Researcher: The target is a cyanophage protein containing a Pam3 baseplate plug gp18 domain, and the binder is a nanobody, numbered sequentially along its chain.
Target sequence: MEQLKYYGCRVALYNDKNYTCFIKLSDFTYHLAFRYNTFAGAYMLTVYDANGNTLISNKMVKPDRMFDIRPRENSVESLNLVFNKIFPNADVNYDKWDDNMMCTAYLTRWENVEQ
Starting nanobody: QVQLVESGGGLVQPGGSLRLSCAASGSNIGFSLNGWYRQAPGKQRELVAHIPPGGRTYYADSVKGRFTISRDNAKNTVYLQMNSLKPEDTAVYYCNERELPYGEVSVTSTGDGGSWGQGTQVTVSS

This is the structural model for those sequences.
Amino acid sequence: MEQLKYYGCRVALYNDKNYTCFIKLSDFTYHLAFRYNTFAGAYMLTVYDANGNTLISNKMVKPDRMFDIRPRENSVESLNLVFNKIFPNADVNYDKWDDNMMCTAYLTRWENVEQ
Amino acid sequence: QVQLVESGGGLVQPGGSLRLSCAASGSNIGFSLNGWYRQAPGKQRELVAHIPPGGRTYYADSVKGRFTISRDNAKNTVYLQMNSLKPEDTAVYYCNERELPYGEVSVTSTGDGGSWGQGTQVTVSS
């Protein structure tokens, strides 16, 4: 029997102006590269899959922004990254990023479950 | 501790509409996987709809096109708009919430784990 499964986690954030981290959801590993752009006043996000393919490149991170990243055109698997302020008026500059911004990640896929 | 309070149930005629609300406290629904389930007498609980953080909603086939799940992060509340109600929609409706940890969690359509509300009765009859 096929069931819809959600795999999710919170993503740890860091105040470094340039850093990379990874997340693993189900059988998939993703690398997240954050680079602070001083002219934009925001972090830019690049995401790679486990093979090093670029899935999104240099996208500005804003509060309440969701990235919907699909590895294939007809795939039901998608990586979703959601960024929110911890509270509405939080200062989300690079030096307060890890305290005041929150990132969650999830992956949705249909899987066969033997019953 | 997370608490979920459902409201908005009641008696309605076929073809009518209801809007269920699930007010959450002790958690931030913006970072949670939220869902509505229902259980009719003598039947197993079934998933009605899921709304993950920022992602695609899911609906059971029996309610697709008639029901809409949504959330209001400012009110920390999840909604289920139910239109074109049928007698077979009669059930106790439960909301469910699962906060996402730093470690991986998975949720199936059978509704394992998380926090549950007490339920609200929906009765559809002429």
Where is the site?

Modeller: It is mostly beta sheet. The nanobody's CDR3 pairs through its backbone with the target's Y6, G8 and R10, while CDR1 and CDR2 cover the face around the target's Y6, M102 and Y106. All structures here are computed, and outcomes reflect predicted interface scores, not measured affinities.

Researcher: What does G103D do in CDR3?

Modeller: The ranking is essentially unchanged, so the parent sequence, our best so far, stays. Like glycine, aspartate only grazes the target's G8 and C9.

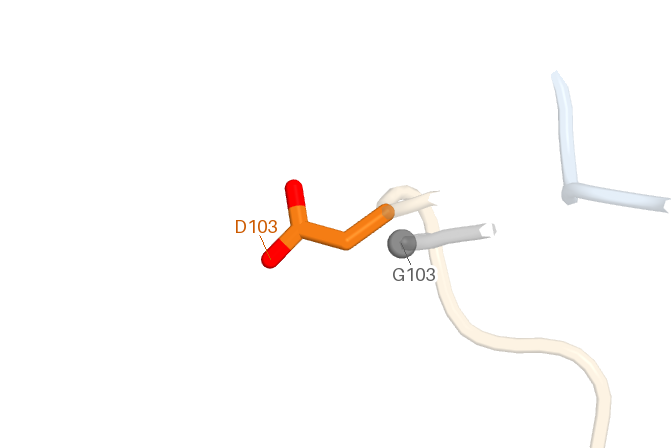
G103D, with no target residue near enough to draw; close-ups show old side chains gray, new ones orange and target residues blue. Each close-up shows one of several predicted models, with close polar atoms joined by dashes; the text counts only contacts that most of the models share.

Researcher: And F31H, G54L and L100R together?

Modeller: They rank worse, with no reliable pose. In the parent, F31 rests on the target's N84, M102 and T104, L100 covers its G8, C9 and T104, and G54 skims its M66 and V82. Polar replacements may spoil that packing, or leucine may crowd CDR2.

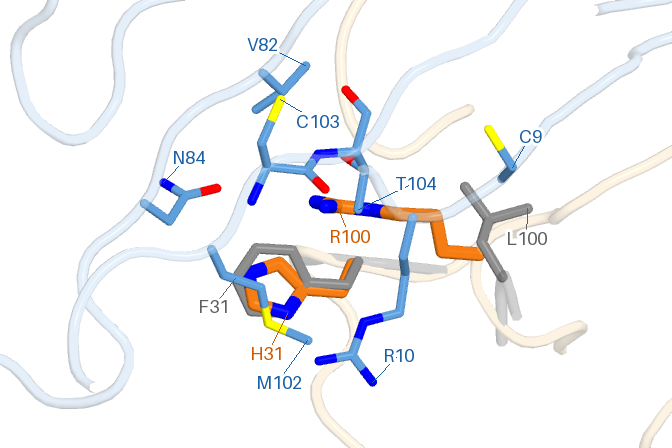
L100R and F31H overlaid on the parent pose, near target C9, R10, M102 and T104.

Researcher: How about H50Y with E104V?

Modeller: The calculation disfavors the pair and cannot place the binder confidently. H50 lies against the target's Y6, while E104 packs on its Y7 and L25 and hydrogen-bonds to its S26 backbone. Valine's side chain cannot make that bond, though neither replacement is isolated.

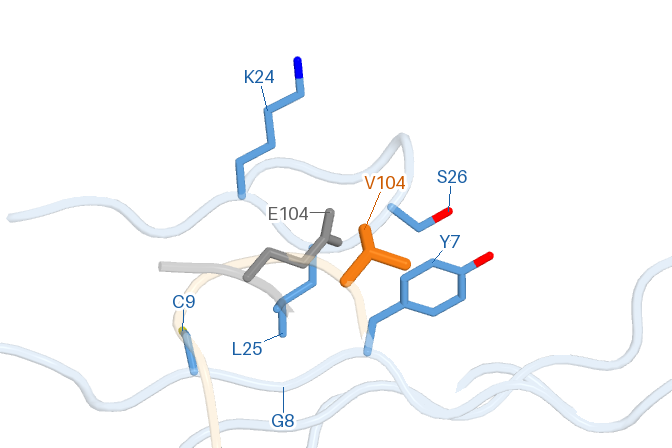
E104V overlaid on the parent pose, near target Y7, L25 and S26.

Researcher: And H50Y with S109A?

Modeller: The score holds about level, and the parent stays. Tyrosine keeps histidine's contact with the target's Y6. Position 109 goes from brushing the target's Q3 and L4 to packing on its E2, and the binder's R56 reaches the target's W110, without net benefit.

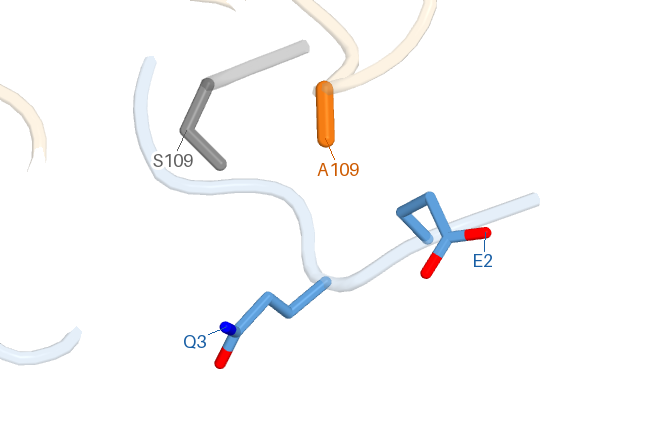
S109A beside target E2 and Q3.

Researcher: What about L33M, R56K and P101T?

Modeller: This trial ranks better and becomes the parent sequence. R56 sat near a like charge, the target's R70, whereas K56 forms a salt bridge with its D68. That could help, but the credit cannot be divided. M33 still packs on the target's Y6, and T101 retains the backbone bond to its R10.

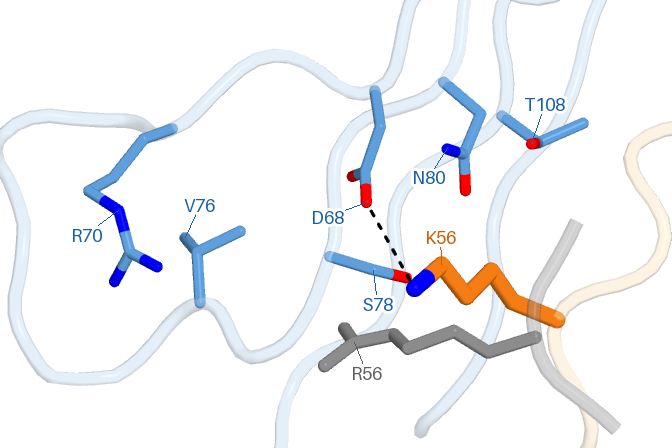
R56K near target D68 and R70.

Researcher: Then P53G and K56E?

Modeller: The modelled interaction gets stronger, and both are carried forward. Proline's packing on the target's Y106 gives way to a backbone hydrogen bond from glycine, perhaps through added flexibility. E56 only skims the target's Y6 and N80, so the salt bridge appears dispensable. The binder's M33 also shifts from the target's Y6 to its G8.

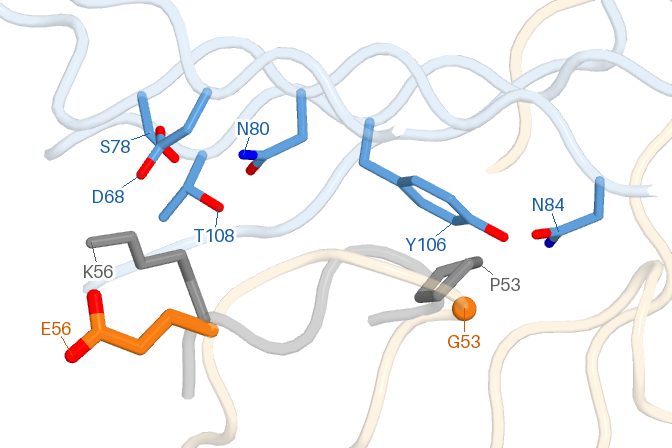
K56E and P53G with target D68, N80 and Y106.

Researcher: What happens with S32R in CDR1?

Modeller: It ranks far worse, leaving the pose uncertain. Serine hardly meets the target's Y106, so lost contacts explain little. Arginine may be too large for this spot.

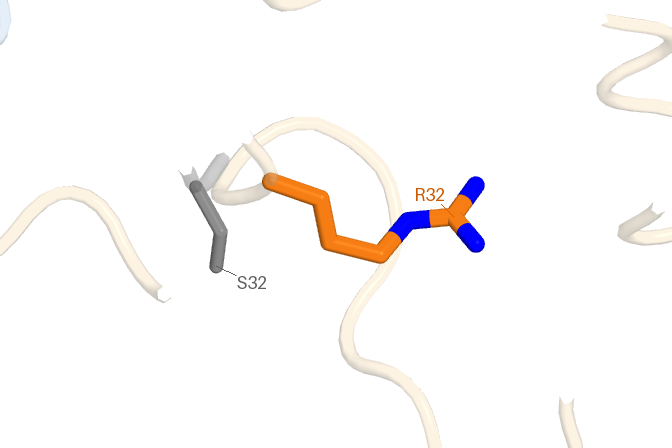
S32R, with no target residue within drawing range.

Researcher: And F31W, S32F and E56F?

Modeller: These are predicted to diminish binding greatly, and no dependable pose emerges. F31 packs on the target's M102 in the parent, while S32 and E56 make only glancing contacts. Bulk at 32 is again a suspect, though all three side chains grow.

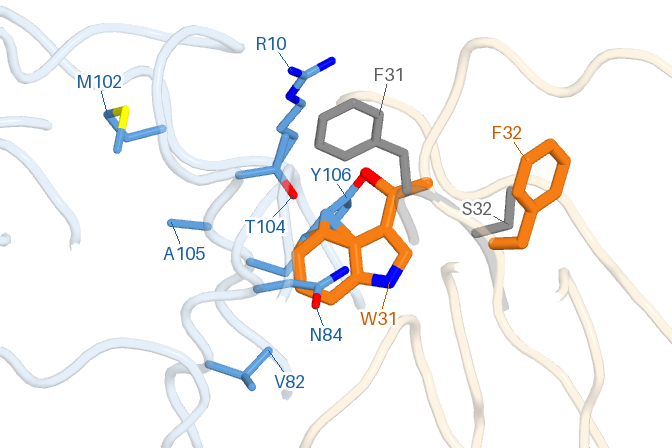
F31W and S32F near target N84, M102 and Y106.

Researcher: What do T101P and Y102F do?

Modeller: They make no real difference to the ranking and are not kept. Proline preserves the backbone bond to the target's R10. Phenylalanine loses tyrosine's hydrogen bond to that residue but still covers the target's R10, V11 and A12, suggesting the ring matters more than the hydroxyl. Elsewhere, the binder gains packing on the target's K5 and Y6.

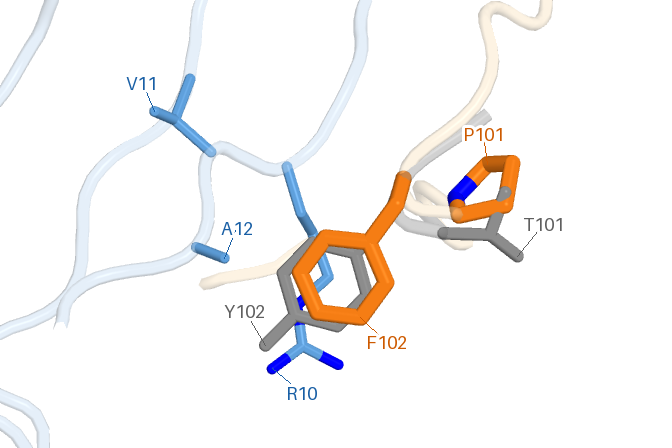
Y102F and T101P beside target R10, V11 and A12.

Researcher: How does S32I fare?

Modeller: It is far inferior by the score, with no trustworthy placement. Serine's faint contact with the target's Y106 cannot account for that. Since charged and nonpolar replacements both lose, I infer that the loop needs a small residue here, or serine's hydroxyl.

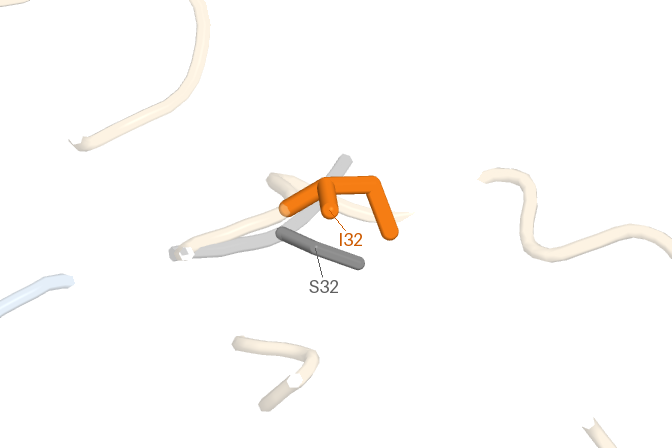
S32I overlaid on the parent pose, with no target residue close enough to show.

Researcher: What about M33Q, G53V and V107S?

Modeller: The calculation strongly disfavors them, and the docking becomes unreliable. M33 packs on the target's G8 and Y106, while G53 and V107 make backbone bonds to its Y106 and Y6, respectively. Glutamine is more polar, valine restricts the backbone, and serine suits a strand less well; any could contribute.

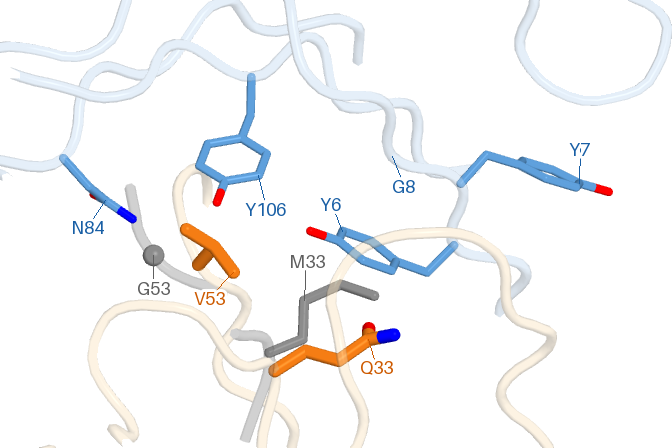
M33Q and G53V near target Y6, G8 and Y106.

Researcher: And G54D, Y58Q and L100M?

Modeller: The modelled interaction gets much weaker, without a convincing pose. In the parent, G54 lies just off the target's M66, N80, V82 and Y106, Y58 packs on its Y6, and L100 covers its G8, C9, T104 and Y106. Crowding, a lost ring or altered packing could each be responsible.

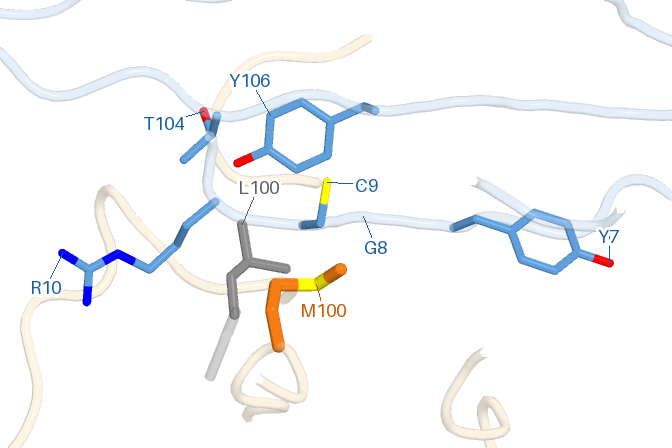
L100M overlaid on the parent pose, near target G8, C9, T104 and Y106.

Researcher: What comes of G55D, E104L and T108L?

Modeller: They rank much worse, and the binder's position is unresolved. Leucine cannot reproduce E104's side-chain bond to the target's S26. G55 and T108 only brush the target's N80 and K5, respectively, but their replacements may matter too.

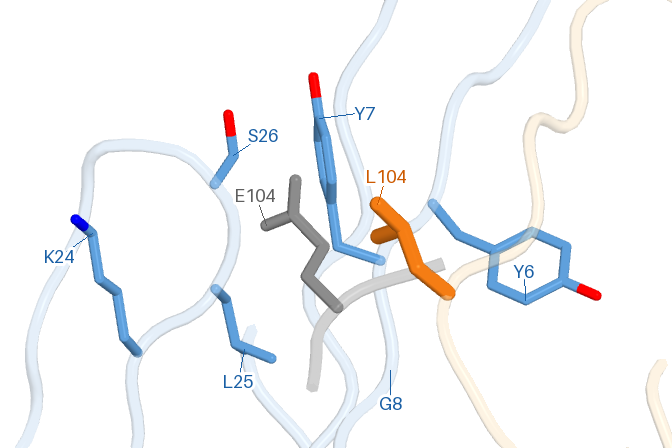
E104L near target Y7, L25 and S26.

Researcher: And H50Y alone?

Modeller: On this parent it is inferior by the score. Either ring packs on the target's Y6, and the binder's F31 even gains contact with the target's I86, so contacts do not explain the drop. Given the earlier tie alongside S109A, its effect may depend on the surrounding sequence.

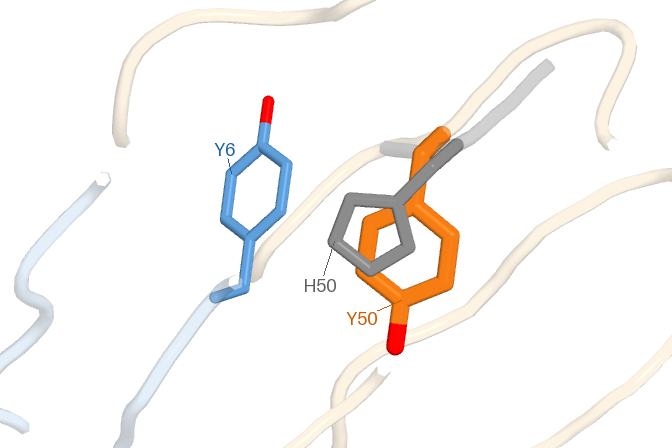
H50Y against target Y6.

Researcher: What does P52N do in CDR2?

Modeller: It is predicted to boost binding greatly and joins the parent sequence. Proline packed on the target's Y6 and Y106, whereas asparagine keeps only the latter. However, the binder's M33 and framework L47 now pack on that Y6, and its E56 hydrogen-bonds to the target's S78. Removing the rigid proline may let the neighbors settle more closely.

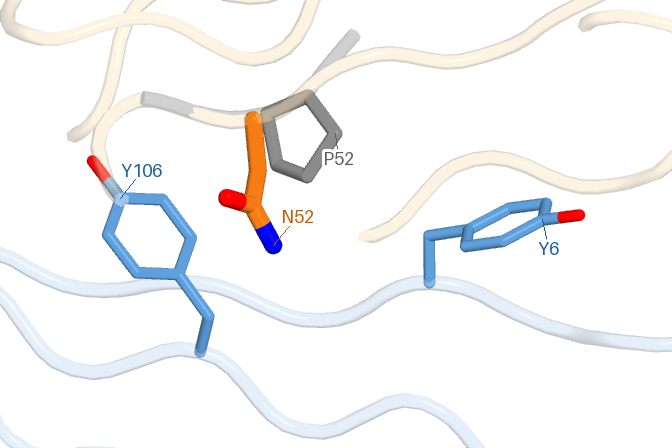
P52N with target Y6 and Y106.

Researcher: How about L100E with S109Y?

Modeller: The pair is heavily disfavored by the calculation, and no firm pose results. Glutamate would put a charge where leucine covers the target's G8, C9, T104 and Y106, probably a costly burial. Tyrosine also adds bulk where serine grazes the target's Q3 and L4.

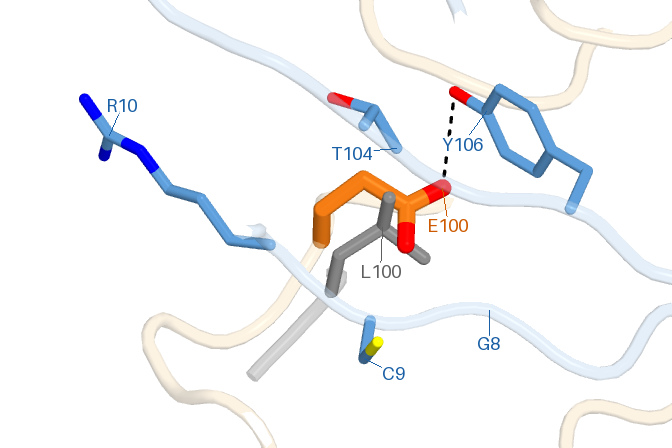
L100E near target G8, C9, T104 and Y106.

Researcher: And S106T in CDR3?

Modeller: It ranks far worse. Both residues pack on the target's Y7, but the binder's E56 loses its bond to the target's S78. The extra methyl may nudge the whole binder, though the contacts explain little of so large a drop.

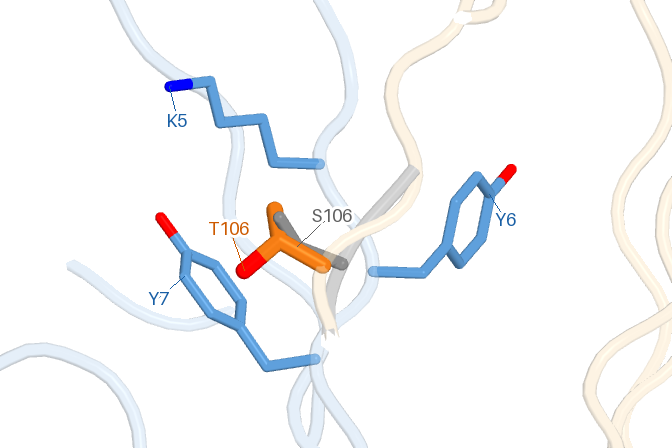
S106T beside target K5, Y6 and Y7.

Researcher: Which design is best overall?

Modeller: The one carrying L33M, P52N, P53G, R56E and P101T. It ranks far better than the start, with a confidently predicted interface.
Final nanobody: QVQLVESGGGLVQPGGSLRLSCAASGSNIGFSMNGWYRQAPGKQRELVAHINGGGETYYADSVKGRFTISRDNAKNTVYLQMNSLKPEDTAVYYCNERELTYGEVSVTSTGDGGSWGQGTQVTVSS

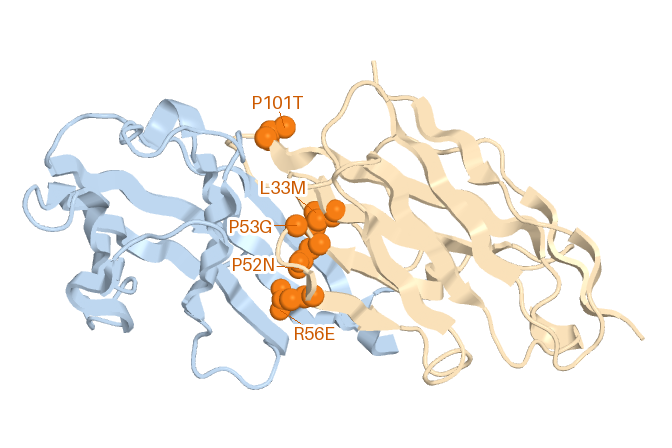
The final complex, with the target pale blue, the binder pale orange and changed side chains as orange spheres.

Researcher: So what does this target want from a binder?

Modeller: The predictions favor a CDR3 whose positions 101, 105 and 107 pair through the backbone with the target's R10, G8 and Y6. Around them, the best design has nonpolar L100 over the target's G8 and C9, an aromatic ring at 102, and E104 bonding to the target's S26. The binder's M33, L47, H50 and Y58 surround the target's Y6, and its F31 covers the target's I86 and M102.

In CDR2, the calculation favors asparagine at 52 and, as a pair, glycine at 53 and glutamate at 56, which bond to the target's Y106 and to its S78 and N80, respectively. It argues against enlarging the binder's S32 or S106, and against tyrosine at 50. Charge at 100, nonpolar residues at 104 and replacing glycine 54 or 55 also look risky, though these appear only in combinations.